# Reading a Helical Interface on a PhoU Domain Protein

This target offers a binder a long surface built from helices, and that surface is chemically mixed. Greasy side chains line much of it, while acidic and basic residues stand among and around them. A binder must cover the greasy parts without burying unpaired charge, and must meet the charged parts with suitable partners.

The target is the PhoU domain-containing protein from Accumulibacter sp.: MSEHLGKQFDRELEPVRSRILQMGGLAETQLLAAIDAFSAGNVEAMQRVIGAGKAIDEAFNAILRQLITDMTENRRATSEALDIIRIARAIERVGDHTANIAKNVIYIVSGVDVRHAGAARKETQQA

The binder is a 75-residue minibinder whose two helices lie against that surface. Its starting sequence was: VSFFRLDDDDDDDDDDDDEFRRRERRIEEQIERAKDDLRTAFRLFIEFERRYGGDDDNDEDVRRFFLRLARIEAL

Predicted complex (target, then binder):
Amino acid sequence: MSEHLGKQFDRELEPVRSRILQMGGLAETQLLAAIDAFSAGNVEAMQRVIGAGKAIDEAFNAILRQLITDMTENRRATSEALDIIRIARAIERVGDHTANIAKNVIYIVSGVDVRHAGAARKETQQA
Amino acid sequence: VSFFRLDDDDDDDDDDDDEFRRRERRIEEQIERAKDDLRTAFRLFIEFERRYGGDDDNDEDVRRFFLRLARIEAL
């Protein structure tokens, strides 16, 4: 009975497919949050955006480890693994850009606060 | 009269405003790059599903990602 299945690689794509979809959802949610926080100048929200980026990086690394294991054990064709890596890399770049957006917004808002604090500091340091 | 345009050499204030605007534009550029990378990820995922997906693939997840991307594009 099992010999009729042949020597086909079992599709181990369901766990990796699920990881890709989860990673993509995290990146979409993070980017939406970053755009909204940018429009609102909301530093607290941007700090949460940066924290969420770690989950994306962890998901990417988990995909890589899974693919390396699959290929080492001959459970996945190299071309499939490369296609999965290309998807995961594009999602990772979303997370990287989103984290940079958050850092730059925090810098701008903090720079505005420094300008106000600089004026207050001038008053204080007139001594 | 155009002589007062040389007062744009008070660039310390203009340079601070220019740096603020450059960073704001840089943020907007990074938003567009993030959108492009997300779009690329969706296109690659759709291609992967067509190449390796069986008849069991769930287009609901693909459609949800596309609708979220469309929502982001509208912002």

Every structure and every effect on binding described here was computed, and only experiments could confirm them.

On the target, the greasy stretch includes L21, L31, F38, I87, I101 and I108. R17, R93 and R115 supply positive charge; E14, E28, E80 and D83 supply negative charge. Each variant below was compared with the parent, meaning the best design up to that point.

## Helix 1 against F38, R93 and I87

The first variant combined I27R, F42N and F45T. In the parent, the binder's I27 packed on the target's F38, N104 and V105, and F45 packed on R17, I20, L21 and I87. F42 had no steady contact. Predicted affinity decreased sharply. R27 kept only F38, and T45 merely grazed I87. A likely reason is that a charged side chain and a small polar one replaced two greasy ones on a greasy surface, though the two effects cannot be separated.

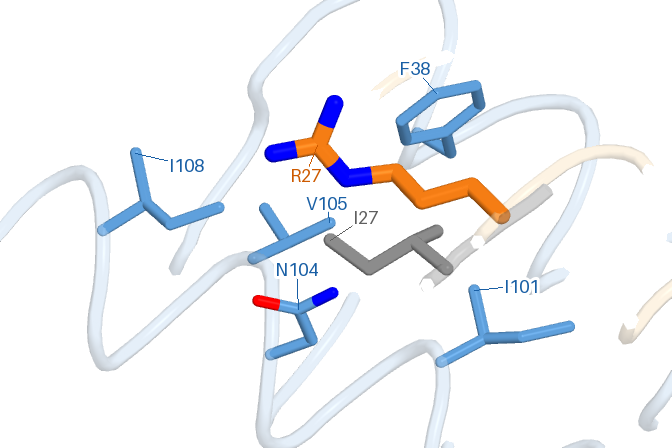
I27R, with the old side chain in gray, the new one in orange and target residues F38, I101, N104, V105 and I108 in blue. These views use one predicted model apiece and draw its polar contacts as dashes; the discussion ignores those that don't recur across predictions.

The next variant carried D37Q and Y52D. The binder's D37 formed a salt bridge with the target's R93 and a hydrogen bond to H97, while Y52 packed on E80 and D83 and hydrogen-bonded to D83. The variant was predicted to bind worse. Q37 still packed on R93 and now A90, but D52 sat close to E80. Repulsion between those two acids probably contributed.

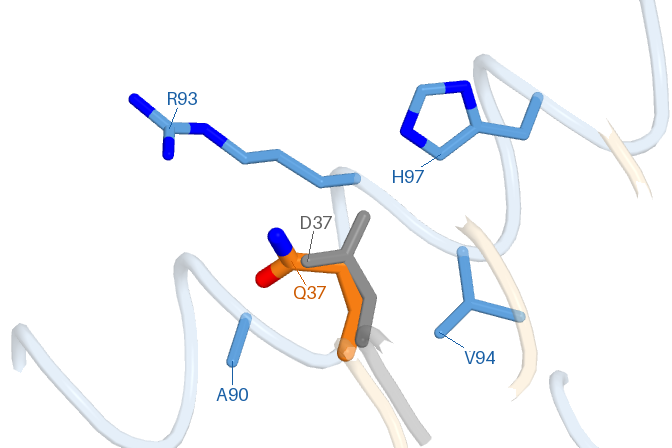
D37Q beside target residues A90, R93, V94 and H97.

I27F, D37Y and F65R came together next. I27 and D37 had the contacts already described, and F65, on the binder's helix 2, packed on the target's L21, G24 and E28. This variant scored below the parent. F27 kept F38 and V105, and Y37 lay against R93, V94 and H97, but R65 kept only L21. The pose also shifted, and R23, Q30 and I31 each lost a contact. Putting a charge at the greasy position 65 may have hurt, but the shift prevents a firm assignment.

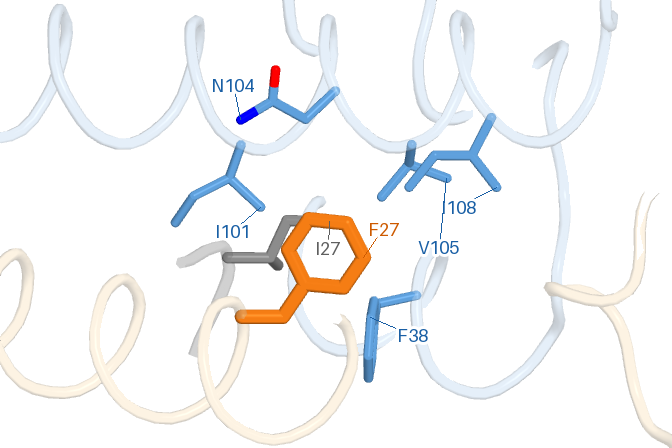
I27F beside target residues F38, I101, N104, V105 and I108.

## The middle of helix 1, from A90 to G24 and H97

A41I was paired with R51Y. The small A41 packed on the target's A90 and I91, and R51 made a salt bridge with D83. The modelled interface deteriorated greatly. I41 touched the same two residues, while Y51 lost the salt bridge and only grazed K7. The bulkier isoleucine may have crowded a close helix-to-helix contact, but the contacts alone do not prove it.

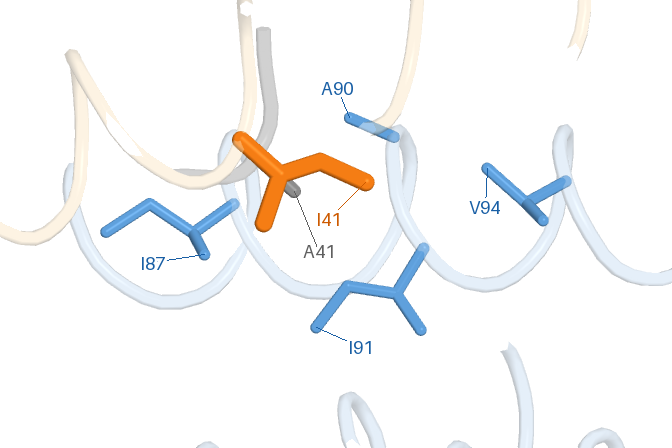
A41I beside target residues I87, A90, I91 and V94.

Another variant held F3Y, D7L and L38Y. Residues 3 and 7 lay in the binder's leading loop without steady contacts; L38 packed on the target's E28 and V94. Predicted binding was stronger, so all three replacements were carried forward. Y38 added packing on G24 and A27 and a hydrogen bond to the backbone of G24, while positions 3 and 7 still touched nothing steadily. Tyrosine's ring and hydroxyl offer a plausible reason, though L38Y was not tested alone.

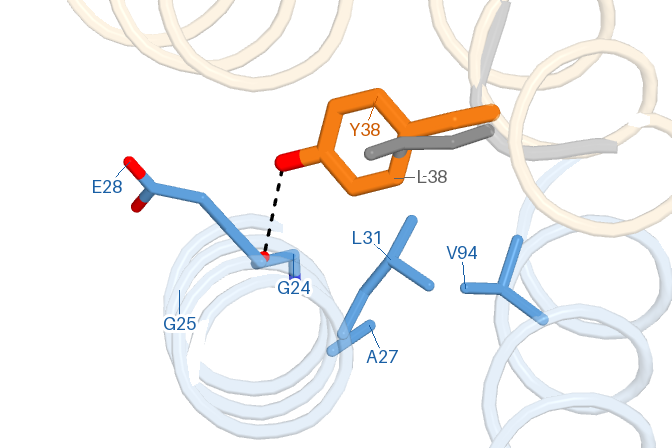
L38Y beside target residues G24, G25, A27, E28, L31 and V94.

Q30D and E49V were then made in this new parent. Q30 packed on the target's N100 and I101 and hydrogen-bonded to N104; E49 formed a salt bridge with R17. Predicted affinity increased, and both replacements joined the parent. D30 switched to a hydrogen bond with H97 and packed on H97 and I101, whereas V49 hardly touched R17. The new polar pairing at H97 may have helped, but the contacts do not explain why losing a salt bridge was tolerated.

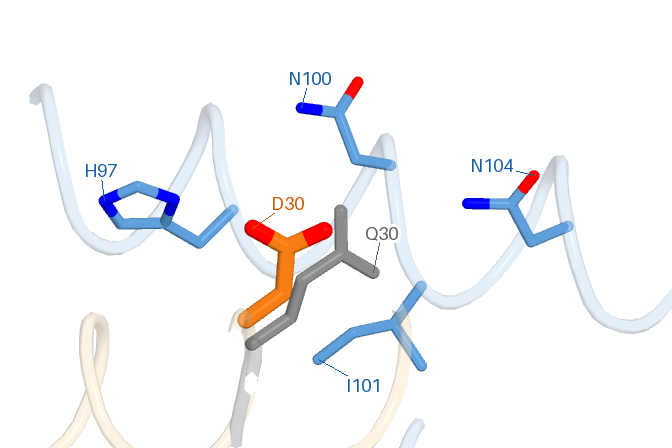
Q30D beside target residues H97, N100, I101 and N104.

## Helix 2 at L21, and helix 1 facing it

Y3P, L7T and F65M followed. The two loop residues had no steady contacts, and F65 packed on the target's L21. The score was essentially level with the parent's, which stayed in place. M65 still packed on L21, and the loop stayed out of contact. One greasy side chain probably stood in for another.

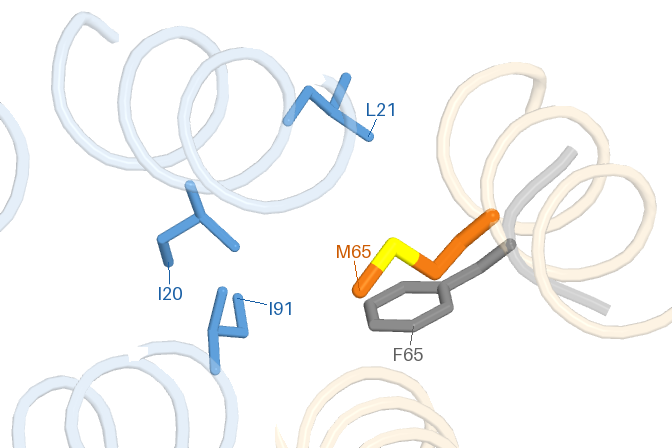
F65M beside target residues I20, L21 and I91.

D37V, Y38G and F45H were combined next. D37 held R93 and H97; Y38 packed on G24, E28 and V94 and hydrogen-bonded to the backbone of G24; F45 packed on I20, L21 and I87. The variant was predicted to bind far worse. V37 packed on A90, R93 and V94, but G38 scarcely met V94 and H45 scarcely met I87, and the whole pose moved. Glycine has no side chain to fill the space tyrosine had occupied, a likely part of the loss.

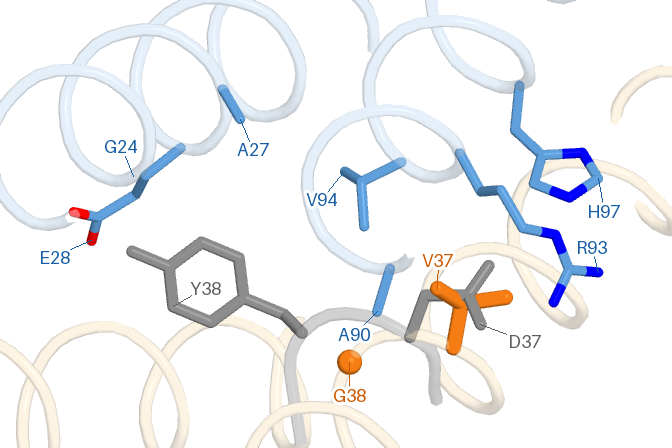
D37V and Y38G beside target residues G24, A27, E28, A90, R93, V94 and H97.

The variant with R23H, A41D and R51P altered three points along helix 1. R23 hydrogen-bonded to the target's N104 and packed on Y107 and I108, A41 packed on I91, and R51 paired with D83. Predicted binding was much weaker, and the model could no longer place these residues reliably, so no new contacts can be read. Proline tends to disrupt helices, which is one possible cause among the three replacements.

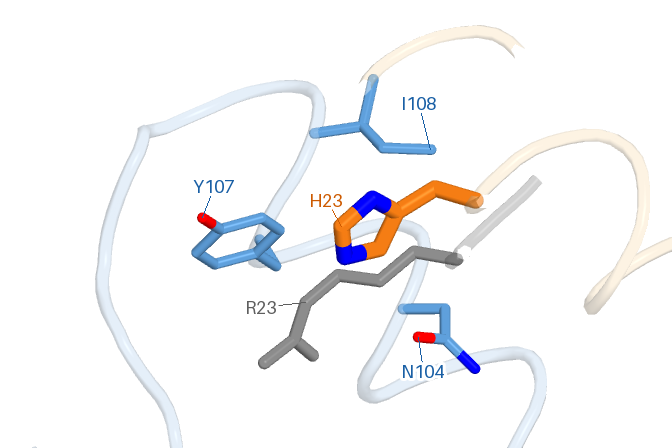
R23H beside target residues N104, Y107 and I108.

## The I108 end and the neighborhood of R17

F20H, E24L and N58S were introduced together. F20 packed on the target's I108, E24 only brushed that same residue, and N58 only brushed R17. This variant scored above the parent, and its three replacements were kept. H20 packed on I108 and V112, L24 on F38 and I108, and S58 on R17. Exchanging a charged residue for a greasy one beside F38 and I108 is a sensible explanation, but credit cannot be divided among the three.

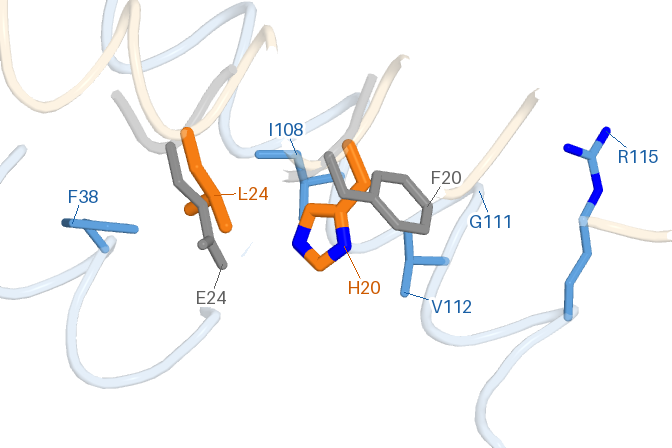
F20H and E24L beside target residues F38, I108, G111, V112 and R115.

D13N, F45Y and S58L came next. D13 had no steady contact, F45 packed on R17, I20 and I87, and S58 packed on R17. The modelled interface became worse. Y45 kept its old contacts and added L21, but L58 lost R17, and R64 and R68 came away from L21. The lost contacts around helix 2 may account for the drop, since Y45 itself appeared well placed.

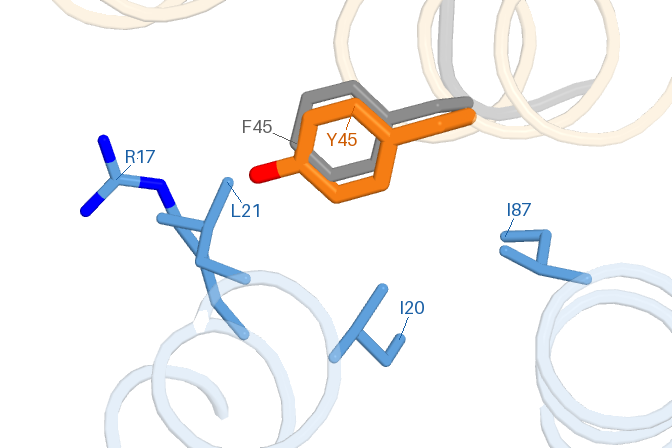
F45Y beside target residues R17, I20, L21 and I87.

The next variant contained R23E, F45Q and R51Q. R23 hydrogen-bonded to N104 and packed on N104, Y107 and I108; F45 packed on R17, I20 and I87; R51 paired with D83. Predicted affinity fell steeply. E23 kept only I108, Q45 packed on I91 alone, and Q51 had no steady contact. The pose shifted, and the binder's D16 lost its salt bridge with R115. Replacing F45's ring with a polar chain probably weakened the greasy contact, though R23E is equally suspect.

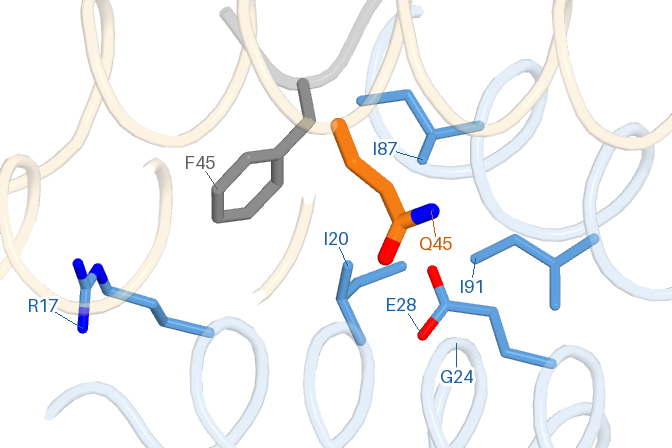
F45Q beside target residues R17, I20, G24, E28, I87 and I91.

## The polar rim and the greasy residues behind it

R33N, D37F and R51Q were tried together. R33 packed on the target's H97, D37 paired with R93 and hydrogen-bonded to H97, and R51 paired with D83. Predicted binding was about the same, so the parent stood. N33 still packed on H97, and F37 lay against A90, R93 and H97, while Q51 only skimmed D83. Packing by the phenylalanine ring may have compensated for the lost charge pairing at position 37.

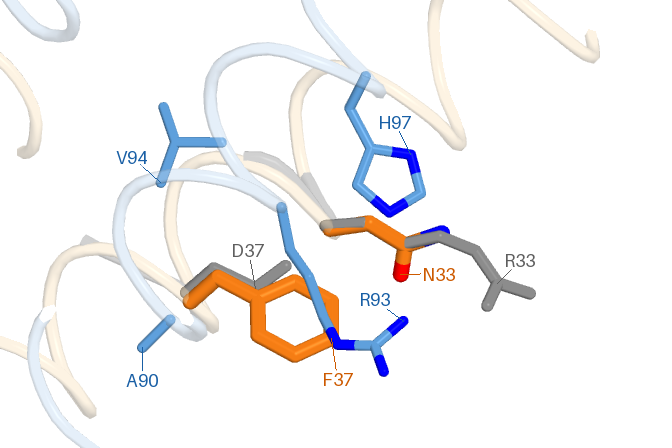
D37F and R33N beside target residues A90, R93, V94 and H97.

F45Y was then paired with I72N. F45 packed on R17, I20 and I87, and I72, on helix 2, packed on E28 and L31. The variant was predicted to bind far worse. Y45 kept only I87; N72 hydrogen-bonded to E28 and packed on L32. The pose shifted as well. A polar asparagine in a largely greasy spot is a reasonable suspect, but F45Y was changed alongside it.

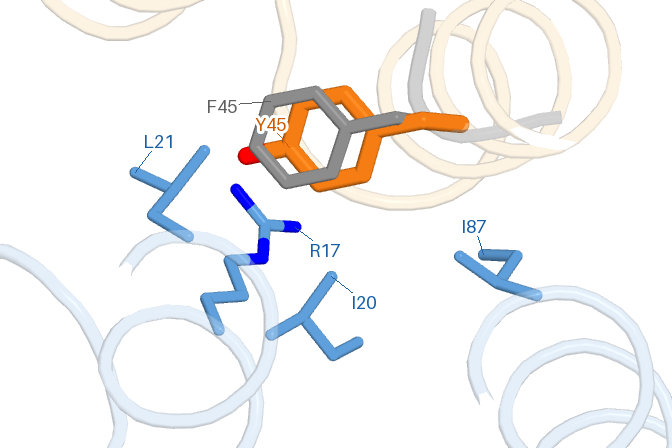
F45Y beside target residues R17, I20, L21 and I87.

In the variant with F48V and Y52H, the old F48 packed on L13, I84 and I87, and Y52 packed on L13, E80 and D83 with a hydrogen bond to D83. The score hardly moved, and the parent was retained. V48 kept only I87, while H52 hydrogen-bonded to E80. Valine preserved some greasy contact and histidine a polar one, which may be why the smaller footprint cost little.

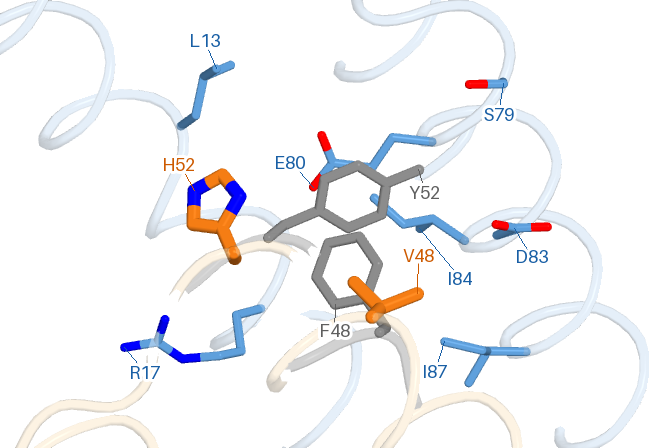
F48V and Y52H beside target residues L13, R17, S79, E80, D83, I84 and I87.

R23K and R51K replaced two positive residues that met N104, Y107 and I108 at one position and D83 at the other. The prediction was effectively unchanged. K23 kept the hydrogen bond and all the packing, and K51 kept the salt bridge. Lysine preserved the charge, which probably explains the match.

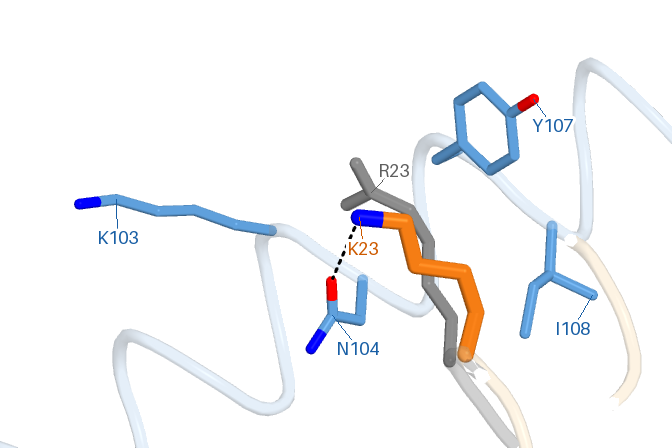
R23K beside target residues K103, N104, Y107 and I108.

## From R115 across to G24

D16A and H20W were made together. D16 packed on the target's R115 and formed a salt bridge with it; H20 packed on I108 and V112. Predicted affinity stayed level, and neither replacement was adopted. A16 just grazed R115, while W20 spread over Y107, I108, G111, V112 and R115. The larger aromatic surface may have offset the lost salt bridge.

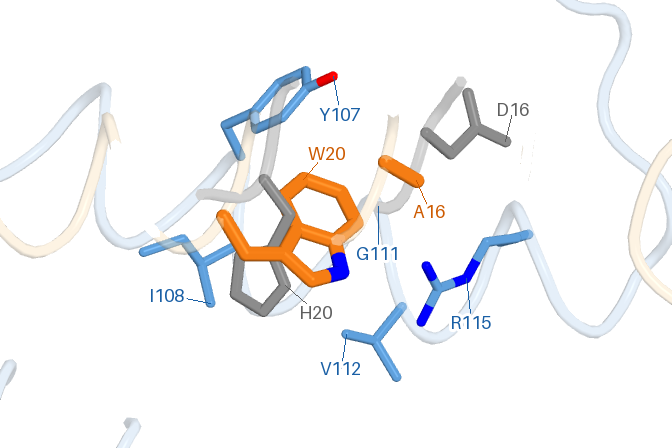
H20W and D16A beside target residues Y107, I108, G111, V112 and R115.

D37E, R51Y and R64G followed. D37 paired with R93 and hydrogen-bonded to H97, R51 paired with D83, and R64 packed on L21. The variant was predicted to bind about as well as the parent, which remained. E37 only packed on R93, and Y51 and G64 had no steady contacts. R68 also lost its contacts with L21. The contacts do not explain why so many losses cost so little.

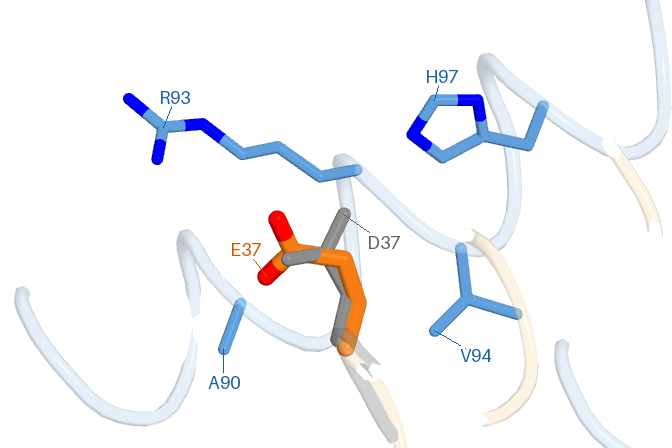
D37E beside target residues A90, R93, V94 and H97.

Y38W was combined with D55N. Y38 packed on G24, E28 and V94 and hydrogen-bonded to the backbone of G24; D55 sat near E14, an unfavorable pairing of like charges. The variant scored below the parent. W38 packed on G24, A27, E28 and V94 without the hydrogen bond, and N55 only brushed R17. Losing that hydrogen bond may have outweighed the larger ring, though D37's salt bridge with R93 was also lost.

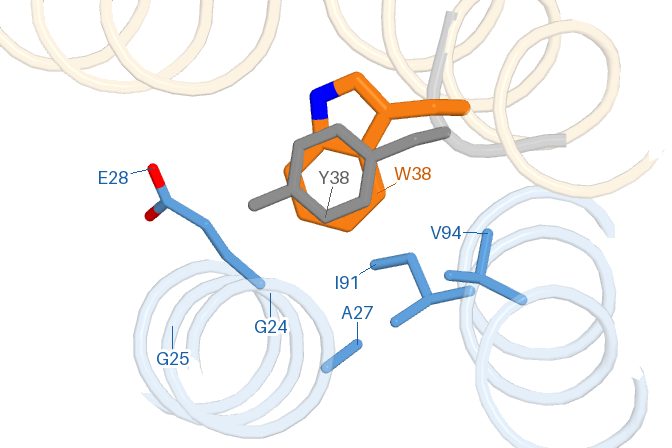
Y38W beside target residues G24, G25, A27, E28, I91 and V94.

## The resulting design

The best design was the parent carrying F20H, E24L, N58S, Q30D, E49V, F3Y, D7L and L38Y. It was predicted to bind far better than the starting design, with a confidently modelled interface. Its sequence was: VSYFRLLDDDDDDDDDDDEHRRRLRRIEEDIERAKDDYRTAFRLFIEFVRRYGGDDDSDEDVRRFFLRLARIEAL

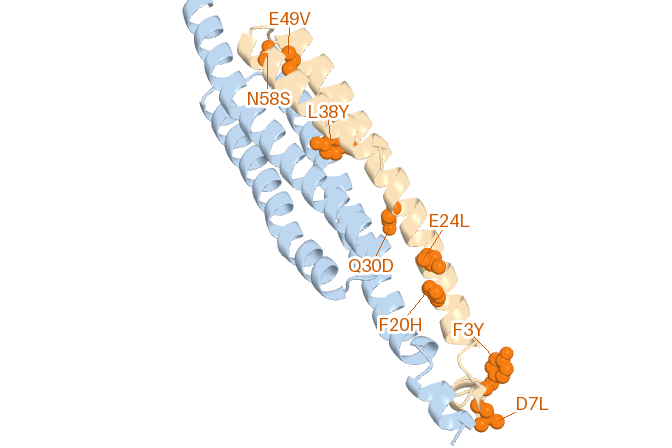
The whole final complex, with the target in pale blue, the binder in pale orange and the side chains that differ from the start as orange spheres.

## What this target wants from a binder

The predictions favored a greasy core on helix 1. Position 45 is best kept as phenylalanine: threonine, histidine, glutamine and tyrosine all appeared in weaker variants, though always with other changes. Isoleucine at 27 and leucine at 24 suited the surface around F38. Position 41 is best kept small, as both isoleucine and aspartate there accompanied large losses. On helix 2, position 65 accepted phenylalanine or methionine, while arginine appeared in a weaker variant; isoleucine at 72 looked preferable to asparagine.

Tyrosine at 38 was favored, combining packing with a hydrogen bond to the backbone of G24. Position 23 favored a long, positive side chain near N104, and aspartate at 30 suited H97. At position 20, histidine and tryptophan scored alike beside I108 and V112.

Some visible contacts looked replaceable. Position 37 tolerated phenylalanine or glutamate in the later parent, and position 51 tolerated several residues, so neither salt bridge seemed essential on its own. The main things to avoid were polar or charged residues against the greasy core, bulk at position 41, and new acids beside E80. Because replacements were nearly always grouped, these remain leanings of the predictions, best tested one at a time.